Fitting a nanobody to the active site of DsbE

How does a binder grip a surface that mixes exposed hydrophobic side chains, bare backbone and charged arginines? The nonpolar parts need covering, yet any polar group buried along the way needs a partner to replace its water. That is the problem around the active site of the thiol:disulfide interchange protein DsbE from Sphaerotilaceae.

The target sequence: MPIASVPSADGAPVPLHDGKAKVTYVDFWASWCGPCRQSFPWMNRMQAKYGAQGLRIVAVNLDASRADAQAFLKEVPASVSLGFDPKGDSARRVGVRTIPSSVLLGPDGRVLMQHSGFRAEDEADLEARIAAALKTP

The starting binder, a nanobody of 117 residues: QVQLVESGGGLVQSGDSLRLSCTASGRTSDIYSMGWYRQAPGKRRELVADITDDGSTNYADSVKGRFTISRDNTKDTVYLQMNSLKPEDTAVYYCNAPDREEFRAYWGKGTQVTVSS

Here is the predicted structure of the unmutated complex.
Amino acid sequence: MPIASVPSADGAPVPLHDGKAKVTYVDFWASWCGPCRQSFPWMNRMQAKYGAQGLRIVAVNLDASRADAQAFLKEVPASVSLGFDPKGDSARRVGVRTIPSSVLLGPDGRVLMQHSGFRAEDEADLEARIAAALKTP
Amino acid sequence: QVQLVESGGGLVQSGDSLRLSCTASGRTSDIYSMGWYRQAPGKRRELVADITDDGSTNYADSVKGRFTISRDNTKDTVYLQMNSLKPEDTAVYYCNAPDREEFRAYWGKGTQVTVSS
């Protein structure tokens, strides 16, 4: 069963799948995860590039402490939607075990892709998968 | 459980080099990367460098070109070679290892590095 939302920084829910996006890319991260930093500049670019075509990116934080997440974000700017899930329930529901990890969700909330890790060499393939998913009904 | 033990800290002069090491013990199959964070008095803990299972590395901008992280793949040990040390590098340096099965990390107790001007 997909998770519908997580709390945002201002308390309003951030839907993981909101019914408006054709494709939702969900990134799971934490401040104690050094490699998690690498995906944010790329995610910011993908949100800008594909947002009008129906892409929504949500970066879901797994820190127990909101303050640690905020400190990370001061150093690593995010221009994507942010969610906060300190218990990690959303990650476990989609089968994520390690971070960084990401999932691509279709318009009905089903998982189209799960990817573990994030390296510069992954960027082209991940973008191609996003673009392909945006072309599908 | 995993335990992380740092060593190699000390008092040095500006411009000196220092090498830290961190050894993981216990269920080391539960971790998938190792890294170094540091905390100066009155500041939050910040990333210095990390290295993943496949050898990929990341560095904070403030240490690029001066610090090098490496890993002994036959042992659960990572090293931080710190060259051209500056007084602003003064901090407690902590070893960190994200858990493979829990969304948390293991931390060492830290080793003090003090760089006098």
């Amino acid at each position: 069963m997909p998770i519908a939302s997580v709390p945002s920084a201002d308390g309003a829910p951030v839907p993981l799948h909101d019914g408006k996006a054709k494709v939702t890319y969900v990134d799971f991260w934490a401040s104690w995860c050094g490699p998690c930093r690498q995906s944010f500049p790329w995610m910011n670019r993908m949100q800008a590039k594909y947002g009008a075509q129906g892409l929504r990116i949500v970066a879901v934080n797994l820190d127990a402490s909101r303050a640690d997440a905020q400190a990370f974000l001061k150093e690593v700017p995010a221009s994507v939607s942010l969610g906060f899930d300190p218990k990690g329930d959303s990650a476990r529901r989609v089968g994520v075990r390690t971070i960084p990890s990401s999932v691509l969700l279709g318009p009905d909330g089903r998982v189209l892709m799960q990817h573990s890790g994030f390296r510069a060499e992954d960027e082209a393939d991940l973008e191609a998968r996003i673009a392909a998913a945006l072309k599908t009904p | 459980q995993v335990q992380l033990v740092e060593s190699g800290g000390g008092l040095v002069q500006s411009g000196d080099s220092l090498r830290l090491s961190c050894t993981a013990s216990g269920r080391t199959s539960d971790i998938y990367s190792m890294g170094w964070y540091r905390q100066a008095p009155g500041k939050r803990r910040e990333l210095v460098a990390d290295i993943t299972d496949d050898g990929s590395t990341n560095y904070a901008d403030s240490v690029k070109g001066r610090f090098t992280i490496s890993r002994d793949n036959t042992k659960d040990t990572v090293y931080l070679q710190m060259n051209s040390l500056k007084p602003e590098d003064t901090a407690v340096y902590y070893c960190n290892a994200p858990d493979r099965e829990e969304f948390r990390a293991y931390w060492g107790k830290g080793t003090q590095v003090t760089v006098s001007s």

Every structure and effect here comes from comparing computer predictions, not from measurement. Numbering runs sequentially along each chain, without an antibody scheme. Replacements are always in the binder, and each variant is compared with its parent, the best design up to that point.

1. Binder T52, in CDR2, rests on target P35, while R104, in CDR3, grazes target W32. How does T52S+R104K affect the predicted favourability of binding? It goes down. S52 only brushes P35, and K104 remains at the fringe of W32. Losing threonine's methyl group plausibly thins the cover over the proline, though the lysine may share the blame. The parent stays.

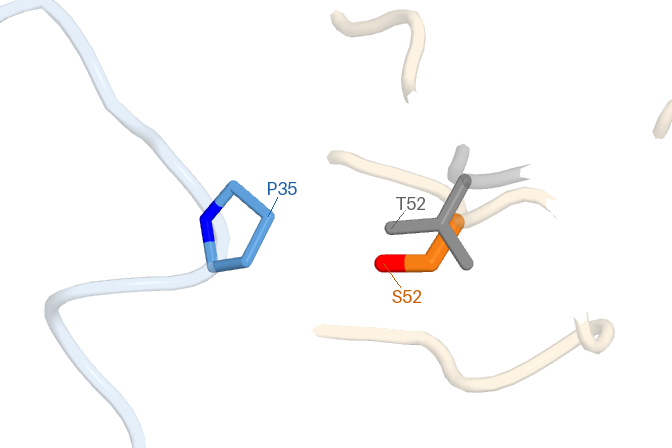
T52S beside target P35, with the old side chain gray, the new one orange and target residues blue. Here and below, any dashes link polar atoms that lie close in one sampled model; the discussion ignores those that don't recur across predictions.

2. Binder S33, in CDR1, brushes target P35, D50 in CDR2 lies against target G34 and P35, and E102 in CDR3 just reaches target R92. Can you tell me whether S33G+D50E+E102R improves affinity? No, predicted affinity drops sharply, and the variant is discarded. No reliable binding arrangement emerges. A longer acid may crowd the glycine and proline, or the new arginine may repel R92.

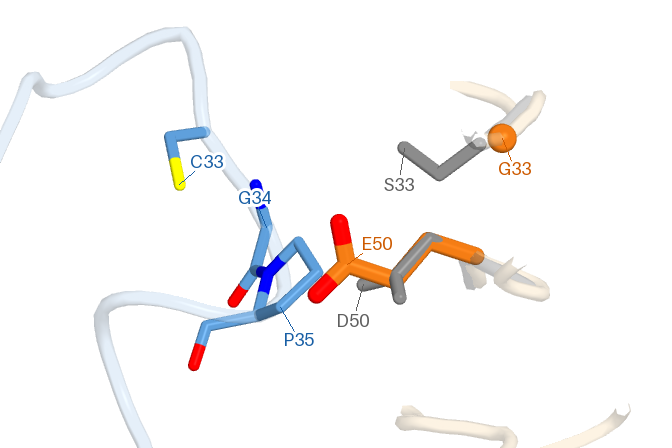
D50E and S33G near target C33, G34 and P35, overlaid on the parent's pose.

3. In CDR3, F103 sits in a pocket of target L62, G88, A91, R92, V96, R97 and I99, and A105 lies on target W32. Does F103Y+A105P undermine what the parent does well? No, it is predicted to build on it, and becomes the parent. Y103 keeps most of the packing and hydrogen bonds to the backbone of R92 and V96, while its own backbone bonds to W32. P105 still covers W32, and binder Y32 shifts from target I99 toward P35, G117 and F118. The tyrosine hydroxyl probably helps by satisfying backbone groups in the pocket, though it is not tested alone.

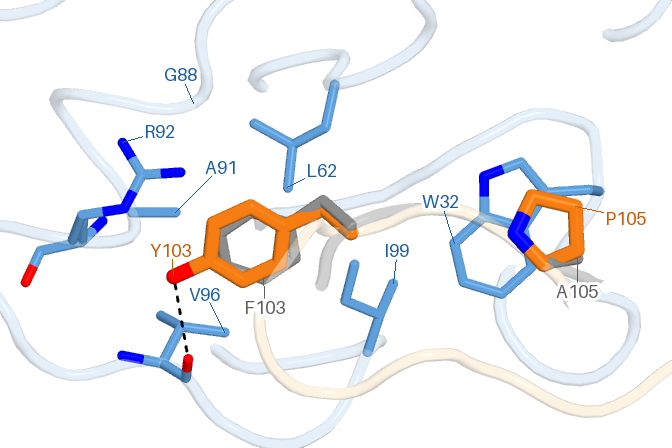
F103Y and A105P with target W32, L62, G88, A91, R92, V96 and I99.

4. Binder D50 touches target G34, Y103 fills its pocket, and R104 lies on target A64, bonding to the backbone of L62 and P86. Which way does binding move with D50E+Y103W+R104L? Steeply downward in the prediction, so the parent stands. The complex has no dependable model. Tryptophan may be too broad for the pocket, but D50E now appears in a second collapse, and leucine cannot make arginine's side-chain hydrogen bonds.

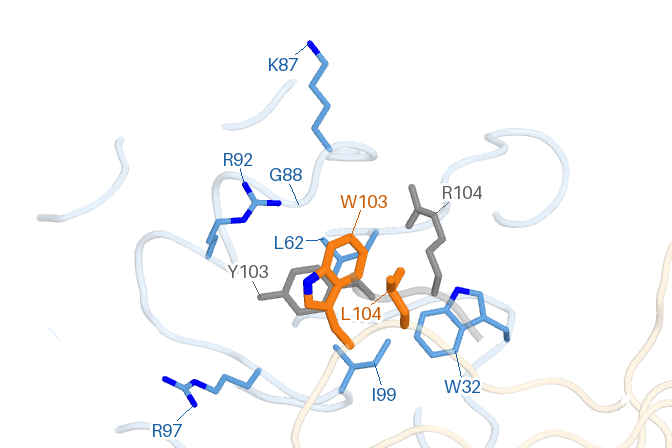
Y103W and R104L among target W32, L62, G88, R92, R97 and I99.

5. Binder N58, in CDR2, packs and hydrogen bonds with target Q38, and Y103 lies between target L62 and V96. What does N58R+Y103R do to the computed favourability of binding? It falls a long way, and neither replacement is kept. The binder finds no convincing placement. Arginine at 103 would bring charge into a largely nonpolar pocket beside target R92, a likely cost whatever R58 does.

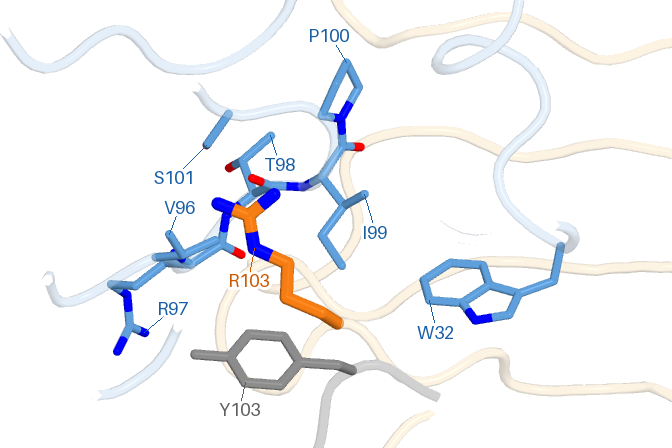
Y103R near target W32, V96, R97, T98 and I99, overlaid on the parent's pose.

6. Binder S33 now rests on target P35, and E101, in CDR3, has only a glancing contact with target R92. Would you expect S33L+E101G to improve affinity? Yes, predicted affinity improves, and both replacements carry forward. L33 covers target W32 as well as P35, G101 makes a backbone-to-backbone hydrogen bond with target R97, and binder Y32 returns to the backbone of target I99. Leucine plausibly buries more nonpolar surface, while glycine may let the loop bend toward its new partner.

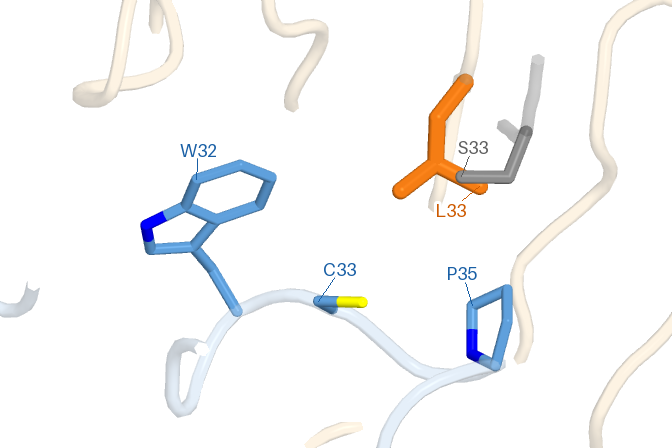
S33L beside target W32, C33 and P35.

7. Binder Y32, in CDR1, lies on target T98 and bonds to the backbone of I99. R104 contacts target A64 and the backbone of P86. Does Y32H+R104I undermine the parent's fit? Yes, severely by prediction, and the parent is retained. No trustworthy complex forms in the model. Histidine may be too short to bridge to I99, and branched isoleucine may sit awkwardly in CDR3.

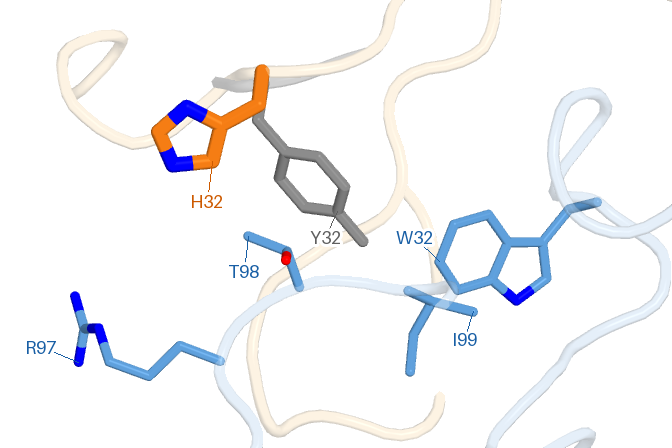
Y32H near target W32, R97, T98 and I99, overlaid on the parent's pose.

8. Binder Y32 holds target T98 and I99, while P98, in CDR3, sits against target W32. In which direction does Y32W+P98I take binding? Far downward, as modelled, so the pair is dropped. The binder's position becomes uncertain. Tryptophan is aromatic but lacks tyrosine's shape and hydroxyl, and isoleucine gives up a proline ring that may brace the loop.

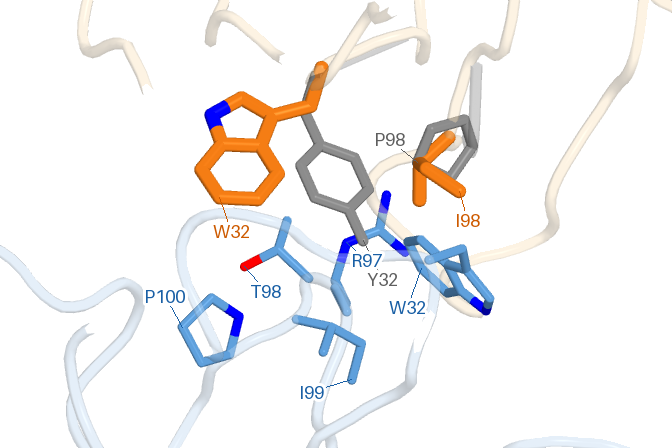
Y32W and P98I near target W32, R97, T98 and I99, overlaid on the parent's pose.

9. Binder Y32 and G101 bond to the target backbone at I99 and R97, respectively. How is the predicted favourability of binding affected by Y32G+G101M? It goes down greatly, leaving the parent in place. There is no credible docked structure. Glycine erases the side chain at 32, and methionine may restrict the turn at 101. Smaller and larger substitutes for Y32 have now fared badly, which suggests a specific fit, although each came with another replacement.

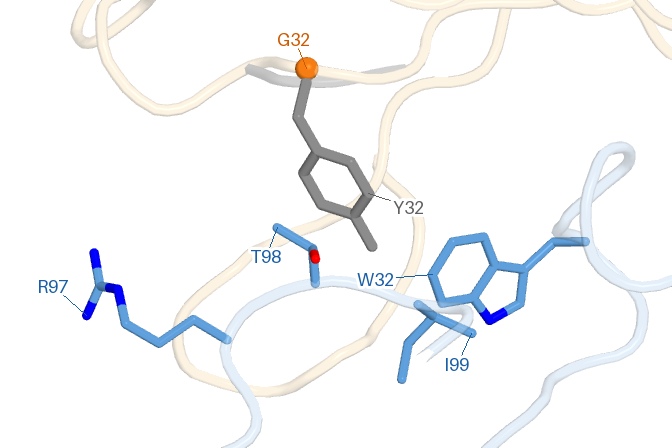
Y32G near target W32, R97, T98 and I99, overlaid on the parent's pose.

10. Binder P98 presses on target W32, and R104 reaches target A64 and P86. Can you say whether P98T+R104F improves affinity? No, computed affinity drops heavily, and the variant is set aside. Its binding geometry is unresolved. Threonine may loosen the loop over W32, or the loss of arginine's hydrogen bond may matter. This pair cannot separate the two.

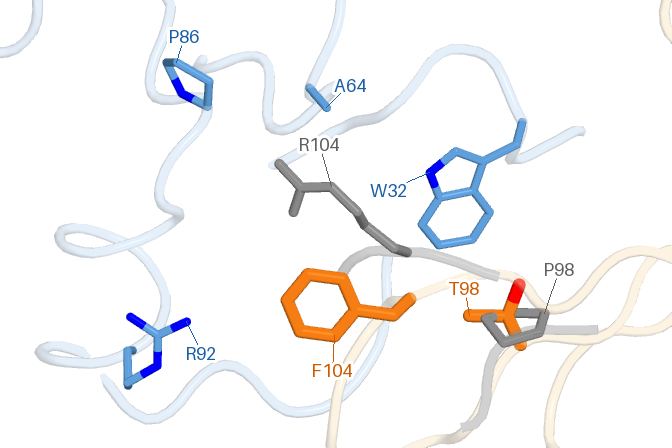
R104F and P98T with target W32, A64, P86 and R92.

11. In CDR3, D99 skims target R97, Y103 bonds to the backbone of target R92 and V96, and P105 covers target W32. Does D99W+Y103F+P105Q undermine the parent's strengths? Yes, it is predicted to weaken binding, and is not kept. W99 finds no lasting partner, and Q105 still lies on W32. F103 stays in the pocket without those hydrogen bonds, so the missing hydroxyl is a reasonable suspect.

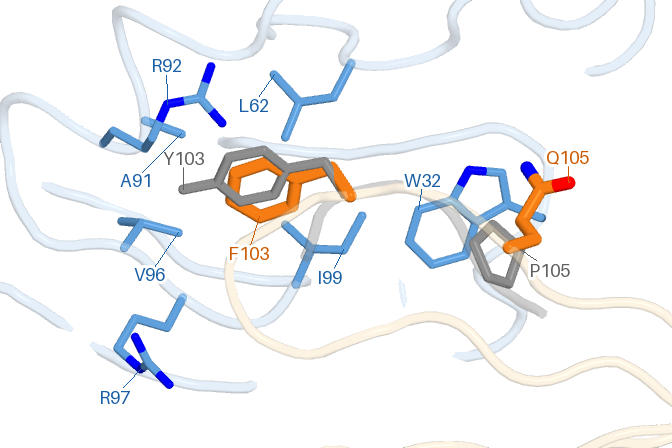
Y103F and P105Q with target W32, L62, A91, R92, V96, R97 and I99.

12. Binder D50 bonds to the backbone of target G34, R100 in CDR3 lies along target R97 and T98, and P105 rests on target W32. Which way does D50Y+R100S+P105A send binding? Upward: predicted binding improves, giving a new parent. Y50 lies over G34 and P35, S100 touches R97, and A105 keeps the W32 contact. Binder N96 bonds to the backbone of W32, while framework Y37 and R44 lose some contacts. An aromatic ring probably suits the flat glycine-proline surface, and serine removes a positive charge beside R97.

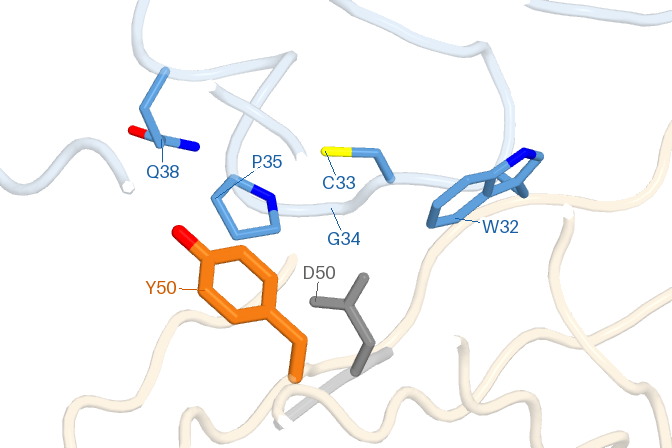
D50Y with target W32, C33, G34, P35 and Q38.

13. Binder Y50 covers target G34 and P35, and S100 meets target R97. What happens to the modelled favourability of binding with Y50D+S100W? It goes down markedly, and the parent stays. No bound arrangement is predicted with confidence. Earlier parents accommodate D50, so losing the ring seems an incomplete explanation, and tryptophan may be too bulky beside R97.

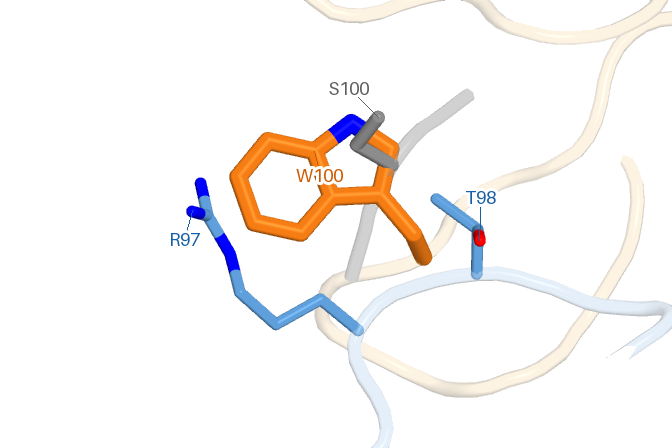
S100W beside target R97 and T98.

14. Binder L33 sits on target P35, and Y103 nestles among target L62, G88, A91, V96 and I99. Do you think L33R+Y103R improves affinity? No, predicted affinity plunges, and neither replacement survives. The model cannot place the binder reliably. Both put charge against nonpolar surface, and a second collapse with R103 strengthens the inference that the pocket disfavours it.

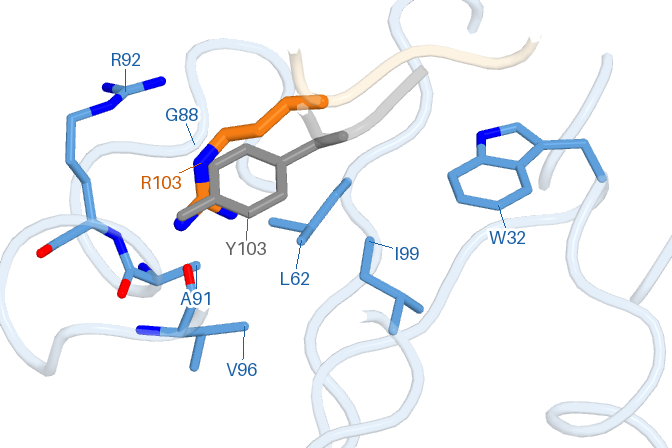
Y103R among target W32, L62, G88, A91, V96 and I99, overlaid on the parent's pose.

15. Binder L33 contacts target P35, and G101 pairs with the backbone of target R97. Does L33I+G101R undermine what the parent achieves? Yes, in the prediction it does, so the parent remains. I33 still covers P35, but R101 trades the R97 pairing for a backbone hydrogen bond to target R92, and binder N58 loses its bond to target Q38. A reshaped loop, now carrying positive charge near target arginines, is a plausible cause.

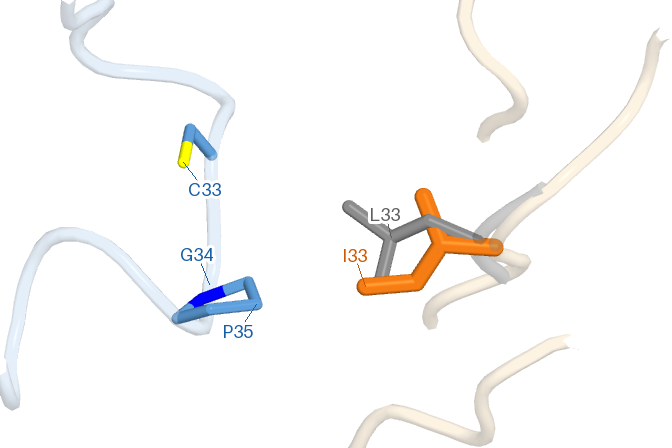
L33I beside target C33, G34 and P35.

16. Binder D99 hardly reaches target R97, and R104 leans on target A64. In which direction does binding change with D99L+R104F? Upward, by computation, and this variant becomes the parent. L99 stays marginal to R97, F104 only grazes target W32, and the backbone of binder Y103 loses its bond to W32. These contacts do not explain the gain. R104F also appears in variant 10, so that collapse may owe more to P98T or to the different parent.

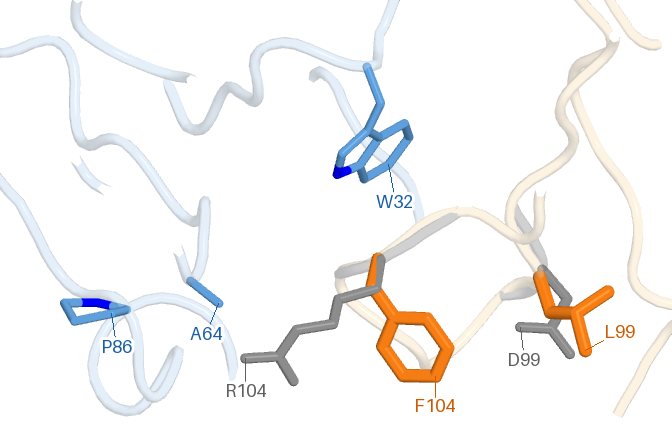
R104F and D99L with target W32, A64 and P86.

17. Binder L99 brushes target R97, S100 brushes target R97 and T98, and Y103 bonds to the backbone of target R92 and V96. How does L99F+S100M+Y103F affect the predicted favourability of binding? It goes down a great deal, and the parent is kept. F99 remains peripheral, and M100 gains packing against R97 and T98. F103 retains the pocket's packing but loses the hydrogen bonds. As in variant 11, suspicion falls on the absent hydroxyl, without isolating it.

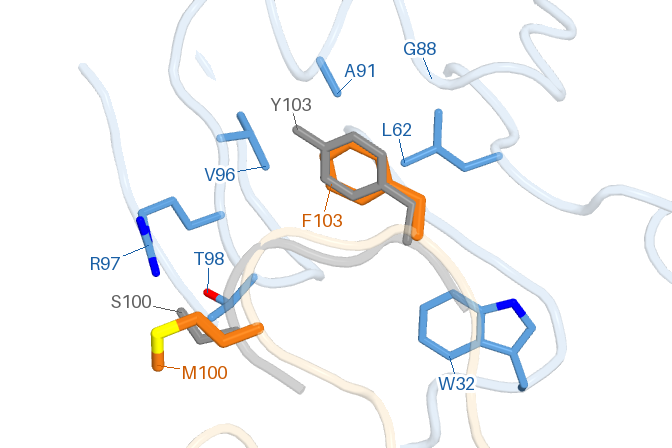
Y103F and S100M with target W32, L62, G88, A91, V96, R97 and T98.

18. Binder L99 and E102 flank target R97 loosely, while G101 bonds to its backbone. Can you tell me whether L99Y+G101P+E102S improves affinity? No, predicted affinity drops steeply, and the parent stands. No well-defined complex results. Proline restricts the backbone and has no amide hydrogen, so it could disrupt the pairing with R97, though the other replacements may contribute.

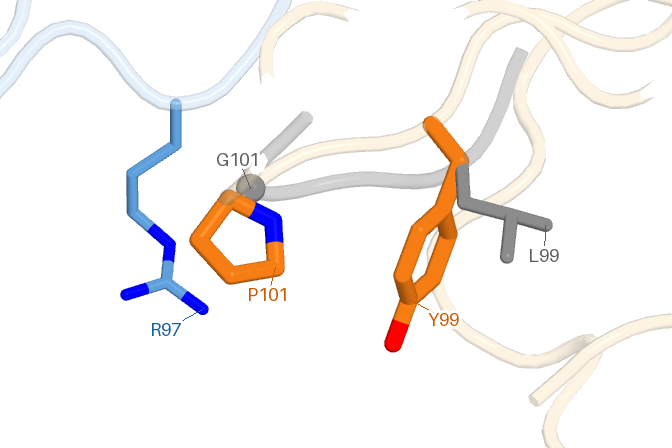
L99Y and G101P beside target R97.

The best design is variant 16, carrying S33L+D50Y+D99L+R100S+E101G+F103Y+R104F. It is predicted to bind far better than the start, with a confidently modelled interface.

Its sequence: QVQLVESGGGLVQSGDSLRLSCTASGRTSDIYLMGWYRQAPGKRRELVAYITDDGSTNYADSVKGRFTISRDNTKDTVYLQMNSLKPEDTAVYYCNAPLSGEYFAYWGKGTQVTVSS

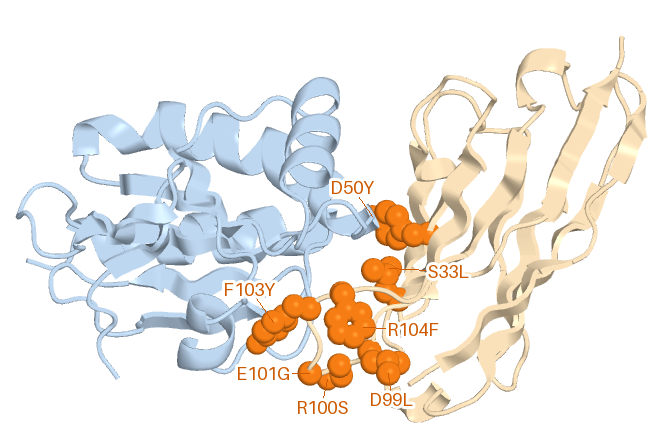
The whole final complex, with the target pale blue, the binder pale orange and side chains that differ from the start as orange spheres.

So what does this target want? The predictions favor tyrosine at binder 103, its ring in the pocket of target L62, G88, A91, V96 and I99 and its hydroxyl within reach of the backbone. They favor keeping binder Y32 against target T98 and I99, and glycine at binder 101 to pair with target R97. Target G34 and P35 suit nonpolar or aromatic cover, supplied by binder L33, L47 and Y50. Target W32 is enclosed by binder P98, A105 and W107, with binder Y37 and N96 bonding to its backbone, and binder D54 keeps a salt bridge to target R119. Binder L99 and F104 belong to the best design for reasons the contacts leave open.

The predictions disfavor arginine, tryptophan or phenylalanine in place of Y103, glutamate at 50, bulk at 100, and replacing Y32, P98 or G101. Because every variant combines replacements, these preferences are inferences, firmest where the same pattern recurs with different partners.